# Shaping a minibinder for a bacterial VRR-NUC domain

A histidine, able to offer both a ring surface and hydrogen bonds, sits on one helix of the site studied here. The target is a bacterial VRR-NUC domain-containing protein, and the binder is a 93-residue minibinder. All structures and effects on binding are computed predictions, not measurements.

Target sequence: MTPEGKVKEEVKKILKEFGDDVWWFMPVPTGYGTRGVPDFIVCLRGTFVAIETKSGPGKKPSAFQTKQINAIHRAGGHAVVTHCDNLDALRSILRGLHSEAS

Starting binder: RFLALQGKFGADNPELARFFVRFFRILQRAARERLSEEELSRRLRELLEEMRRRFTSPEESRKVDEIERAFERFAREFLSRGAGEDFFAEYYQ

Here is the predicted structure of the unmutated complex.
Amino acid sequence: MTPEGKVKEEVKKILKEFGDDVWWFMPVPTGYGTRGVPDFIVCLRGTFVAIETKSGPGKKPSAFQTKQINAIHRAGGHAVVTHCDNLDALRSILRGLHSEAS
Amino acid sequence: RFLALQGKFGADNPELARFFVRFFRILQRAARERLSEEELSRRLRELLEEMRRRFTSPEESRKVDEIERAFERFAREFLSRGAGEDFFAEYYQ
């Protein structure tokens, strides 16, 4: 399993904590679709969340990914870049969004 | 740096995690609606006052002090850099 694949597995574990309050899927990357779409598309109690996974803390989103991240934020959603060293931040964001929605 | 603080305090405390989300949403609204510095400061002050009312024990108060300083510092960076597209990509990574 690659380092990024390991991060994706940790993200799945975190998402599963929310049970029926969360719906998510992972788009299949292609060479022809919208470029820079985050790895996880999530609905958490009505809030749009997107999660981009990286293999390590030094890995930055591409220009295409940054464009999508900023567009999601402008639309009122949340886009998070996640790696092995900030899984607690992802957990905080999701738990905060979940709690705020109730 | 900010995201590390959010993880440190919010991962195991959903009520604190809510305040980080609300702070981010204030910044989102400020960028989208081009809120004045005065209006942004008012919304931030109201959030911080609510946080202090909610978390009153000595241990909680110490955490709130650190969070408050971080929110104020980050809001100043937001204002000084403008509400450009790149700011939000930097916030959540």

The binder's first two helices lie against the target helix carrying Ser92 and Arg95, with the second reaching across to the target's His73 and His78. The binder's C-terminal loop meets the target's Asn70, His73 and Arg74. Mutations always refer to the binder, and each mutant is built on the running best and compared with it.

## The first two helices and the C-terminal loop

Should we expect L3F with G10D to boost binding?

Result: No, a large decline is predicted, and the mutant cannot be placed reliably on the target. In the first helix, binder Leu3 rests against target Ala89 and binder Gly10 grazes target Ser92. Larger side chains may crowd this face, but the new contacts are unknown.

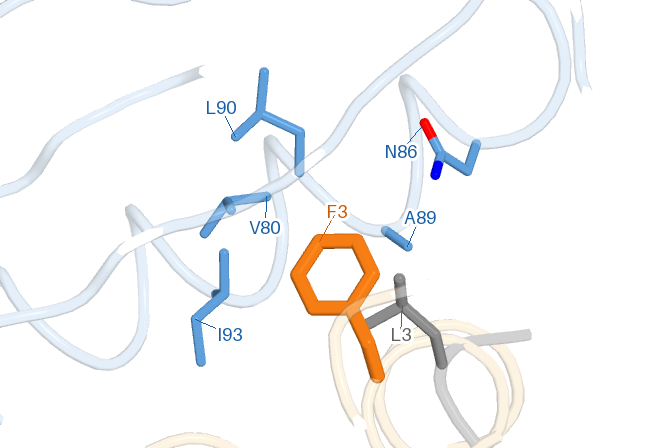
L3F near target Val80, Ala89 and Ile93, with the old side chain gray, the new one orange and target residues blue. Throughout, dashed lines are the polar contacts of just the one model drawn; the text goes by what most predictions agree on, which may be fewer bonds.

Do F88L and Y92F make binding tighter, looser or the same?

Result: About the same, by prediction, so neither is kept. In the binder's loop, Leu88 only brushes target His73, which Phe88 lay against. Binder Phe92 gives up the tyrosine's contacts with target His73 and Ala79, but retains His78, Val80, Ile93 and the backbone hydrogen bond to Val81. The ring at 88 and the hydroxyl at 92 appear dispensable in this pairing.

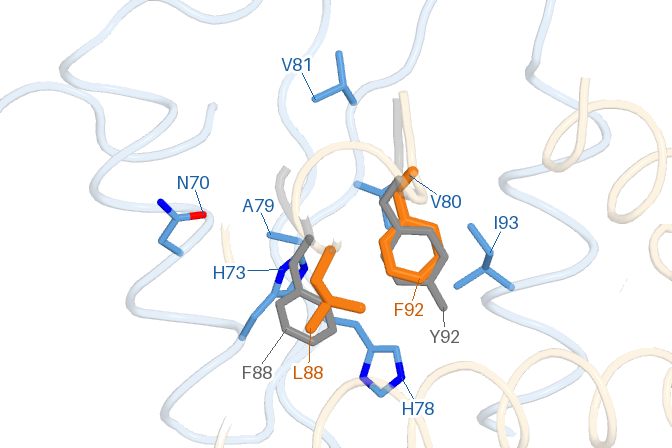
F88L and Y92F beside target His73, His78, Val80 and Ile93.

Is the mutant with A17L and F24N worth pursuing?

Result: No, it is predicted to bind far worse. In the second helix, binder Leu17 still meets target Ser92, while Asn24 trades the phenylalanine's contact with target His73 and His78 for a hydrogen bond to His78. The first helix loses its hydrogen bond to target Ser92 and its contact with Asp88. Bulk at 17 or lost ring surface at 24 could be responsible.

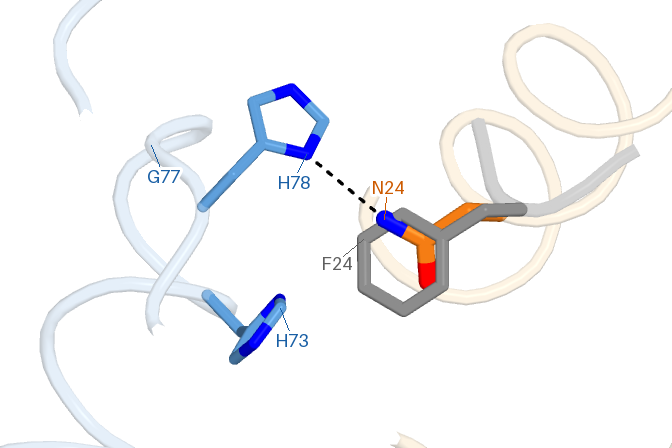
F24N beside target His73, Gly77 and His78.

How do A17T and F88Y change binding?

Result: They are expected to erode it severely, though no dependable arrangement of the complex emerges. Threonine adds a branch where binder Ala17 meets target Ser92, and tyrosine adds a hydroxyl to the ring against target His73. Either might fit poorly.

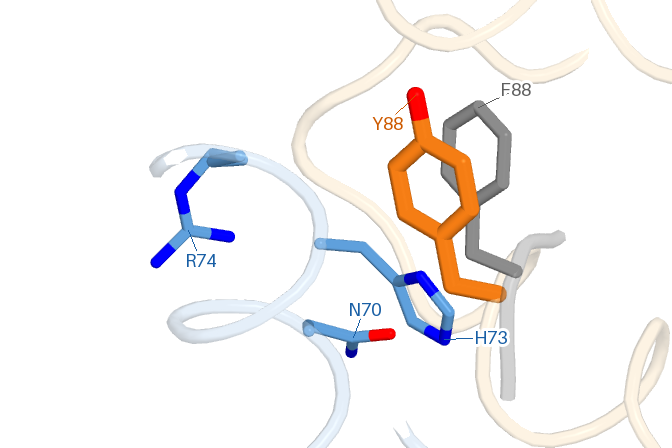
F88Y near target Asn70, His73 and Arg74.

Would a mutant with G10A and A89L outcompete the running best?

Result: No, it is predicted to lose by a wide margin. Binder Ala10 gains a backbone hydrogen bond to target Ser92, but binder Ala17 loses contact with that serine. In the loop, Leu89 reaches target Ile69 and forfeits the alanine's backbone hydrogen bond to target Asn70. Both positions may have little room to spare.

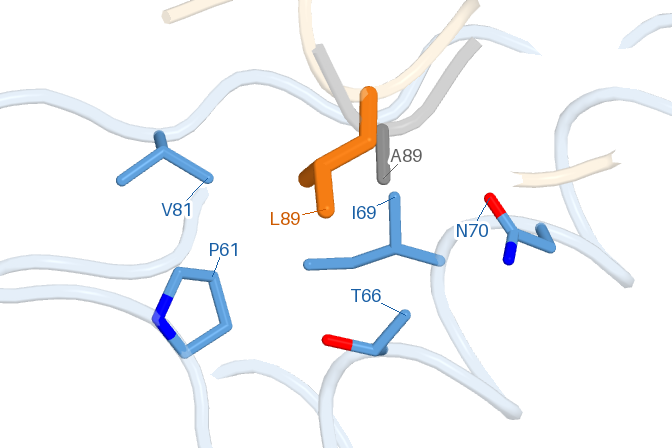
A89L among target Thr66, Ile69 and Asn70.

In which direction do E15Q and F88R move binding?

Result: Downward, with a plain predicted loss. Binder Glu15 only skims target Ser99, and Gln15 has no lasting partner. Binder Arg88 replaces the ring against target His73 with a positive charge near target Arg74, and the loop's backbone hydrogen bonds to target Asn70 disappear. Repulsion is a plausible cause.

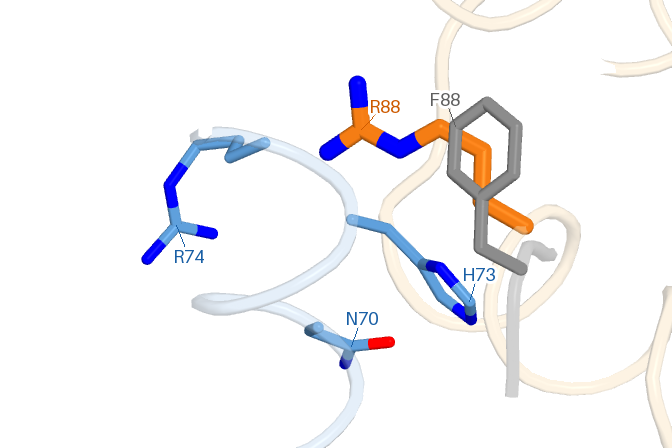
F88R near target Asn70, His73 and Arg74.

Should we expect G10S with F88T to boost binding?

Result: No, a steep decline is predicted. Binder Ser10 hydrogen-bonds to target Ser92, and Thr88 to target Asn70 and His73. However, the salt bridge from binder Asp12 to target Arg95 breaks, and binder Ala11 and Ala17 lose contact with target Asp88 and Ser92, respectively. The new bonds apparently cannot repay that disturbance.

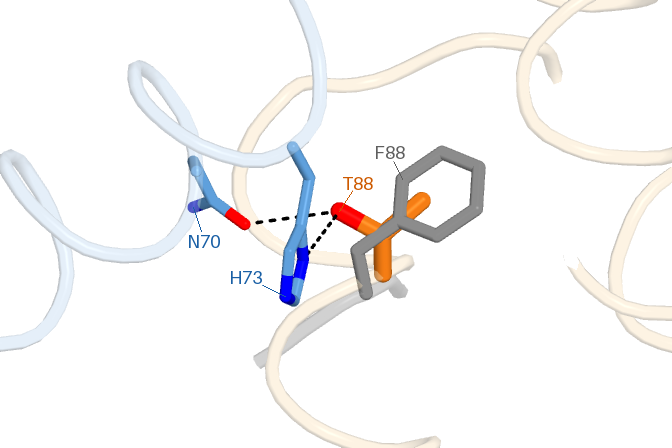
F88T beside target Asn70 and His73.

What is the verdict on A11G with Y92M: tighter, looser or the same?

Result: Much looser, by prediction. Binder Ala11 touches target Asp88 and bonds through its backbone to Arg95. Gly11 does neither, and the neighbouring salt bridge goes too. Binder Met92 keeps target His73 and the backbone bond to Val81, but loses His78, Ala79, Val80 and Ile93. Both mutations remove contacts, so either could contribute.

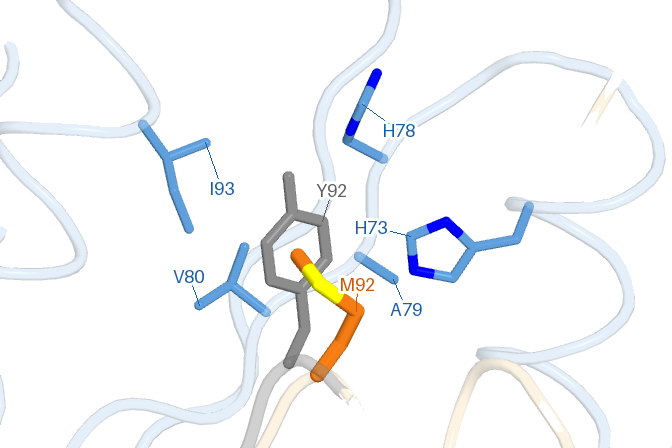
Y92M near target His73, His78, Val80 and Ile93.

## The helical bundle and its contacts

Is the mutant with F19Q and R45E worth pursuing?

Result: Not for binding, which is predicted to stay about level. These positions, in the binder's second and third helices, make no lasting target contact before or after. That probably explains why even a charge reversal matters so little.

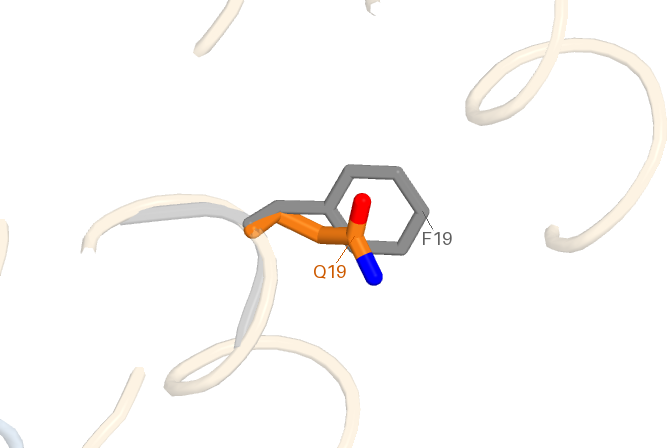
F19Q, with no target residue near enough to be drawn.

How do L3M and A89Q change binding?

Result: They erode it sharply in the prediction. Binder Met3 extends beyond target Ala89 to Val80, Asn86 and Ile93, yet the salt bridge to target Arg95 is lost. Binder Gln89 only brushes the helix carrying target Asn70 and lacks the alanine's backbone bond. Wider contact at one position does not guarantee a better overall fit.

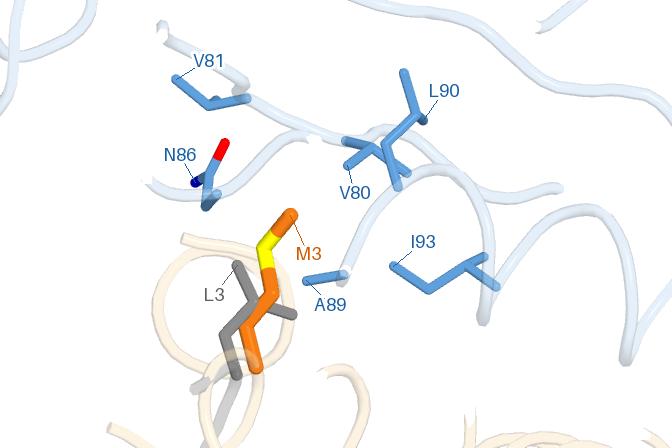
L3M among target Val80, Asn86, Ala89 and Ile93.

Would a mutant with R1S and F24H outcompete the running best?

Result: Yes, it is predicted to bind better, and it becomes the running best. Binder position 1 has no steady partner either way. Binder His24 keeps a ring against target His78 and adds a hydrogen bond to His73, although binder Tyr92 loosens from the target strand at Ala79 to Val81. Position 24 is the likelier source of the gain, but it is not tested alone.

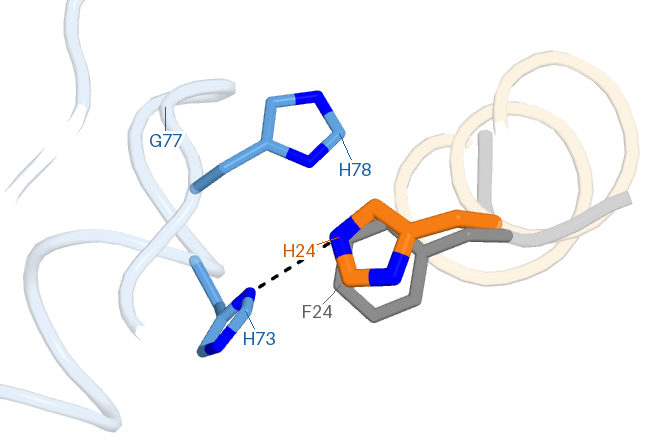
F24H beside target His73, Gly77 and His78.

In which direction do P14L and Y92M move binding?

Result: Downward, as predicted binding plainly deteriorates. In the second helix, binder Leu14 presses against target Arg95 and Ser99, which the proline only skims, and Met92 settles against target His73. However, binder Ala11 and Asp12 lose their bonds to Arg95. The proline may help shape the turn that presents them.

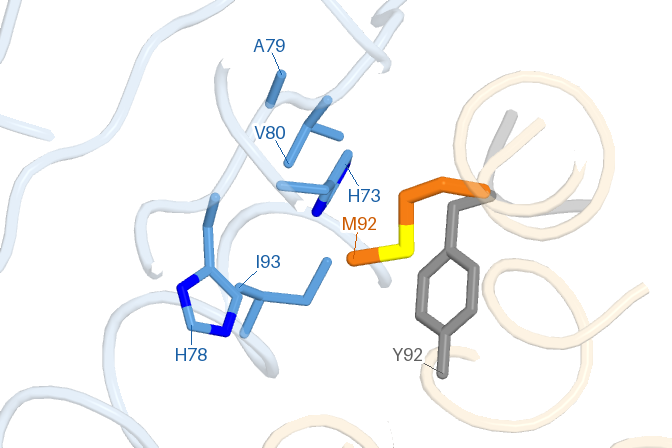
Y92M near target His73, His78, Val80 and Ile93.

Should we expect A17Y with V21Q to boost binding?

Result: No, expect a large decline, with the binder's placement left uncertain. Binder Ala17 lies against target Ser92, and Val21 against target Gly96 and Leu97. Glycine lets helices approach closely, so a large ring and a longer polar side chain may not fit here.

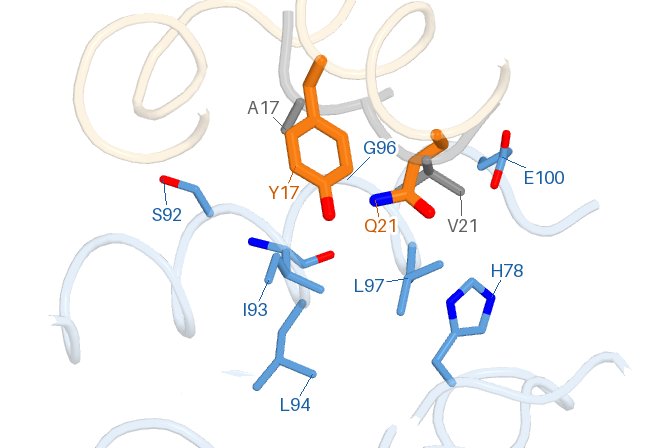
A17Y and V21Q facing target Ser92, Ile93, Gly96 and Leu97.

Do L3F and A11Y make binding tighter, looser or the same?

Result: Far looser, by prediction. Binder Phe3 adds target Val80 and Asn86 to its contact with Ala89, and Tyr11 preserves the alanine's contacts with target Asp88 and Arg95. Yet binder Asp12 again loses its salt bridge, suggesting that the added bulk shifts this end of the interface.

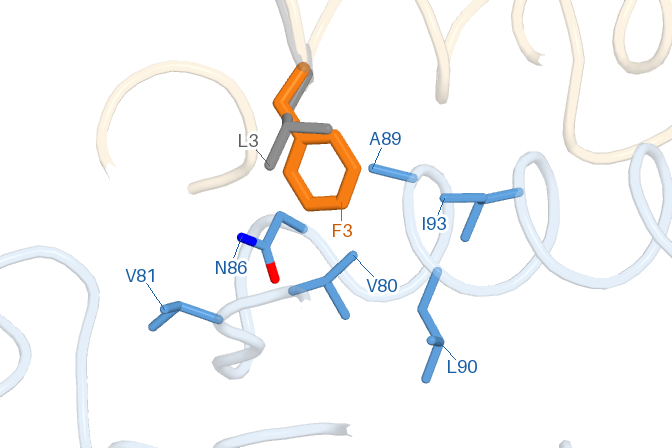
L3F among target Val80, Asn86, Ala89 and Ile93.

## The second helix and its surroundings

Is the mutant with V21T and A89L worth pursuing?

Result: No, it is predicted to bind much worse. Binder Thr21 retains target Gly96 and Leu97, reaches Glu100 and hydrogen-bonds to the backbone of Leu97. Binder Leu89 touches target Thr66 and Ile69 but again lacks the backbone bond to Asn70. That recurring loss casts suspicion on position 89, though partly burying a hydroxyl at 21 could also be costly.

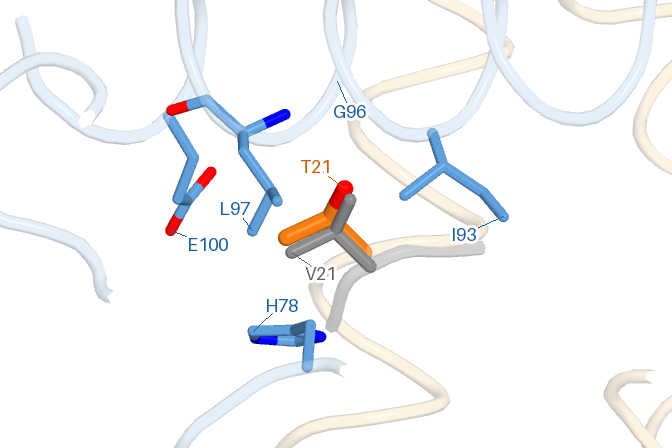
V21T beside target Gly96, Leu97 and Glu100.

How do H24I and R73E change binding?

Result: They boost predicted binding, and this mutant becomes the running best. Binder Ile24 stays against target His78 but gives up the hydrogen bond to target His73, so that bond appears dispensable. Binder Ala89 gains contact with target Thr66, while binder Gln93 loses target Pro61 and Val81. Binder position 73, in the fourth helix, has no steady partner as arginine or glutamate. The contacts do not clearly explain the gain or show which mutation supplies it.

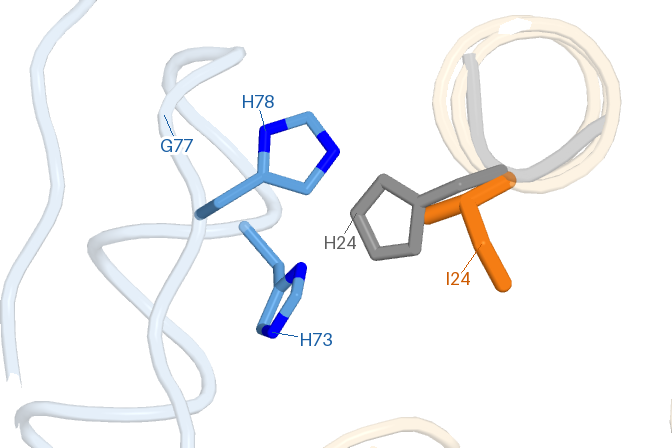
H24I beside target His73, Gly77 and His78.

Would a mutant with P14L and D86G outcompete the running best?

Result: No, it is predicted to lose heavily. Binder Leu14 again leans on target Arg95 and Ser99, and loop position 86 only grazes target Asn70 as either residue. Next door, binder Glu85 loses its salt bridge to target Arg74, perhaps because glycine makes the loop more flexible.

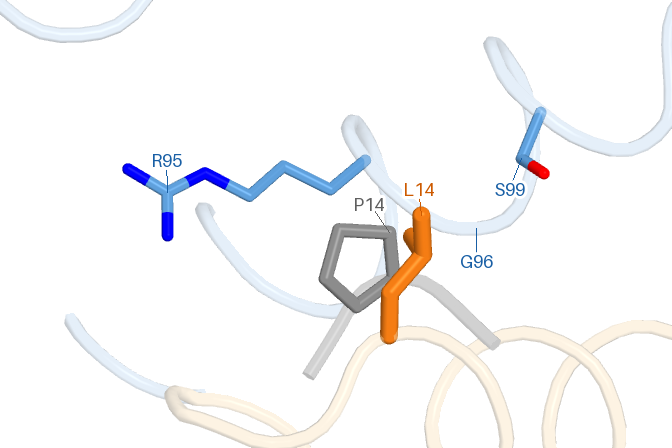
P14L beside target Arg95, Gly96 and Ser99.

## The interface as a whole

The best design carries R1S, F24I (by way of histidine) and R73E. It is predicted to bind far better than the start, and its interface is modelled with confidence.

Final binder: SFLALQGKFGADNPELARFFVRFIRILQRAARERLSEEELSRRLRELLEEMRRRFTSPEESRKVDEIERAFEEFAREFLSRGAGEDFFAEYYQ

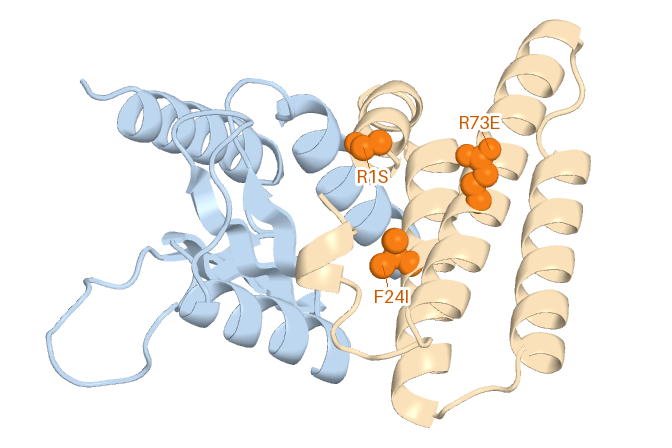
The final complex, with the target pale blue, the binder pale orange and side chains that differ from the start as orange spheres.

The predictions favor a close fit along the target helix from Asp88 to Glu100, using binder Leu3, a small Gly10, Ala11 and Ala17, and a compact, nonpolar Val21. Every mutant that enlarges one of these fares much worse, although each carries a second mutation. Both mutants replacing binder Pro14 with leucine also lose ground.

Complementary charges flank that fit: binder Asp12 pairs with target Arg95, binder Arg18 with target Glu100, and binder Glu85 with target Arg74. Predicted binding falls whenever the Asp12 or Glu85 bridge breaks.

Near the target's histidines, the predictions favor a side chain at binder position 24 that lies against His78, with isoleucine in the best design. Binder Gln28 adds hydrogen bonds to target His73 and the Gly77 backbone. In the binder's loop, they favor a nonpolar residue at 88, an aromatic one at 92, and a small Ala89 whose backbone can reach target Asn70. They disfavor positive charge beside target Arg74, and extra bulk or hydrogen bonds gained at the expense of the existing salt bridges.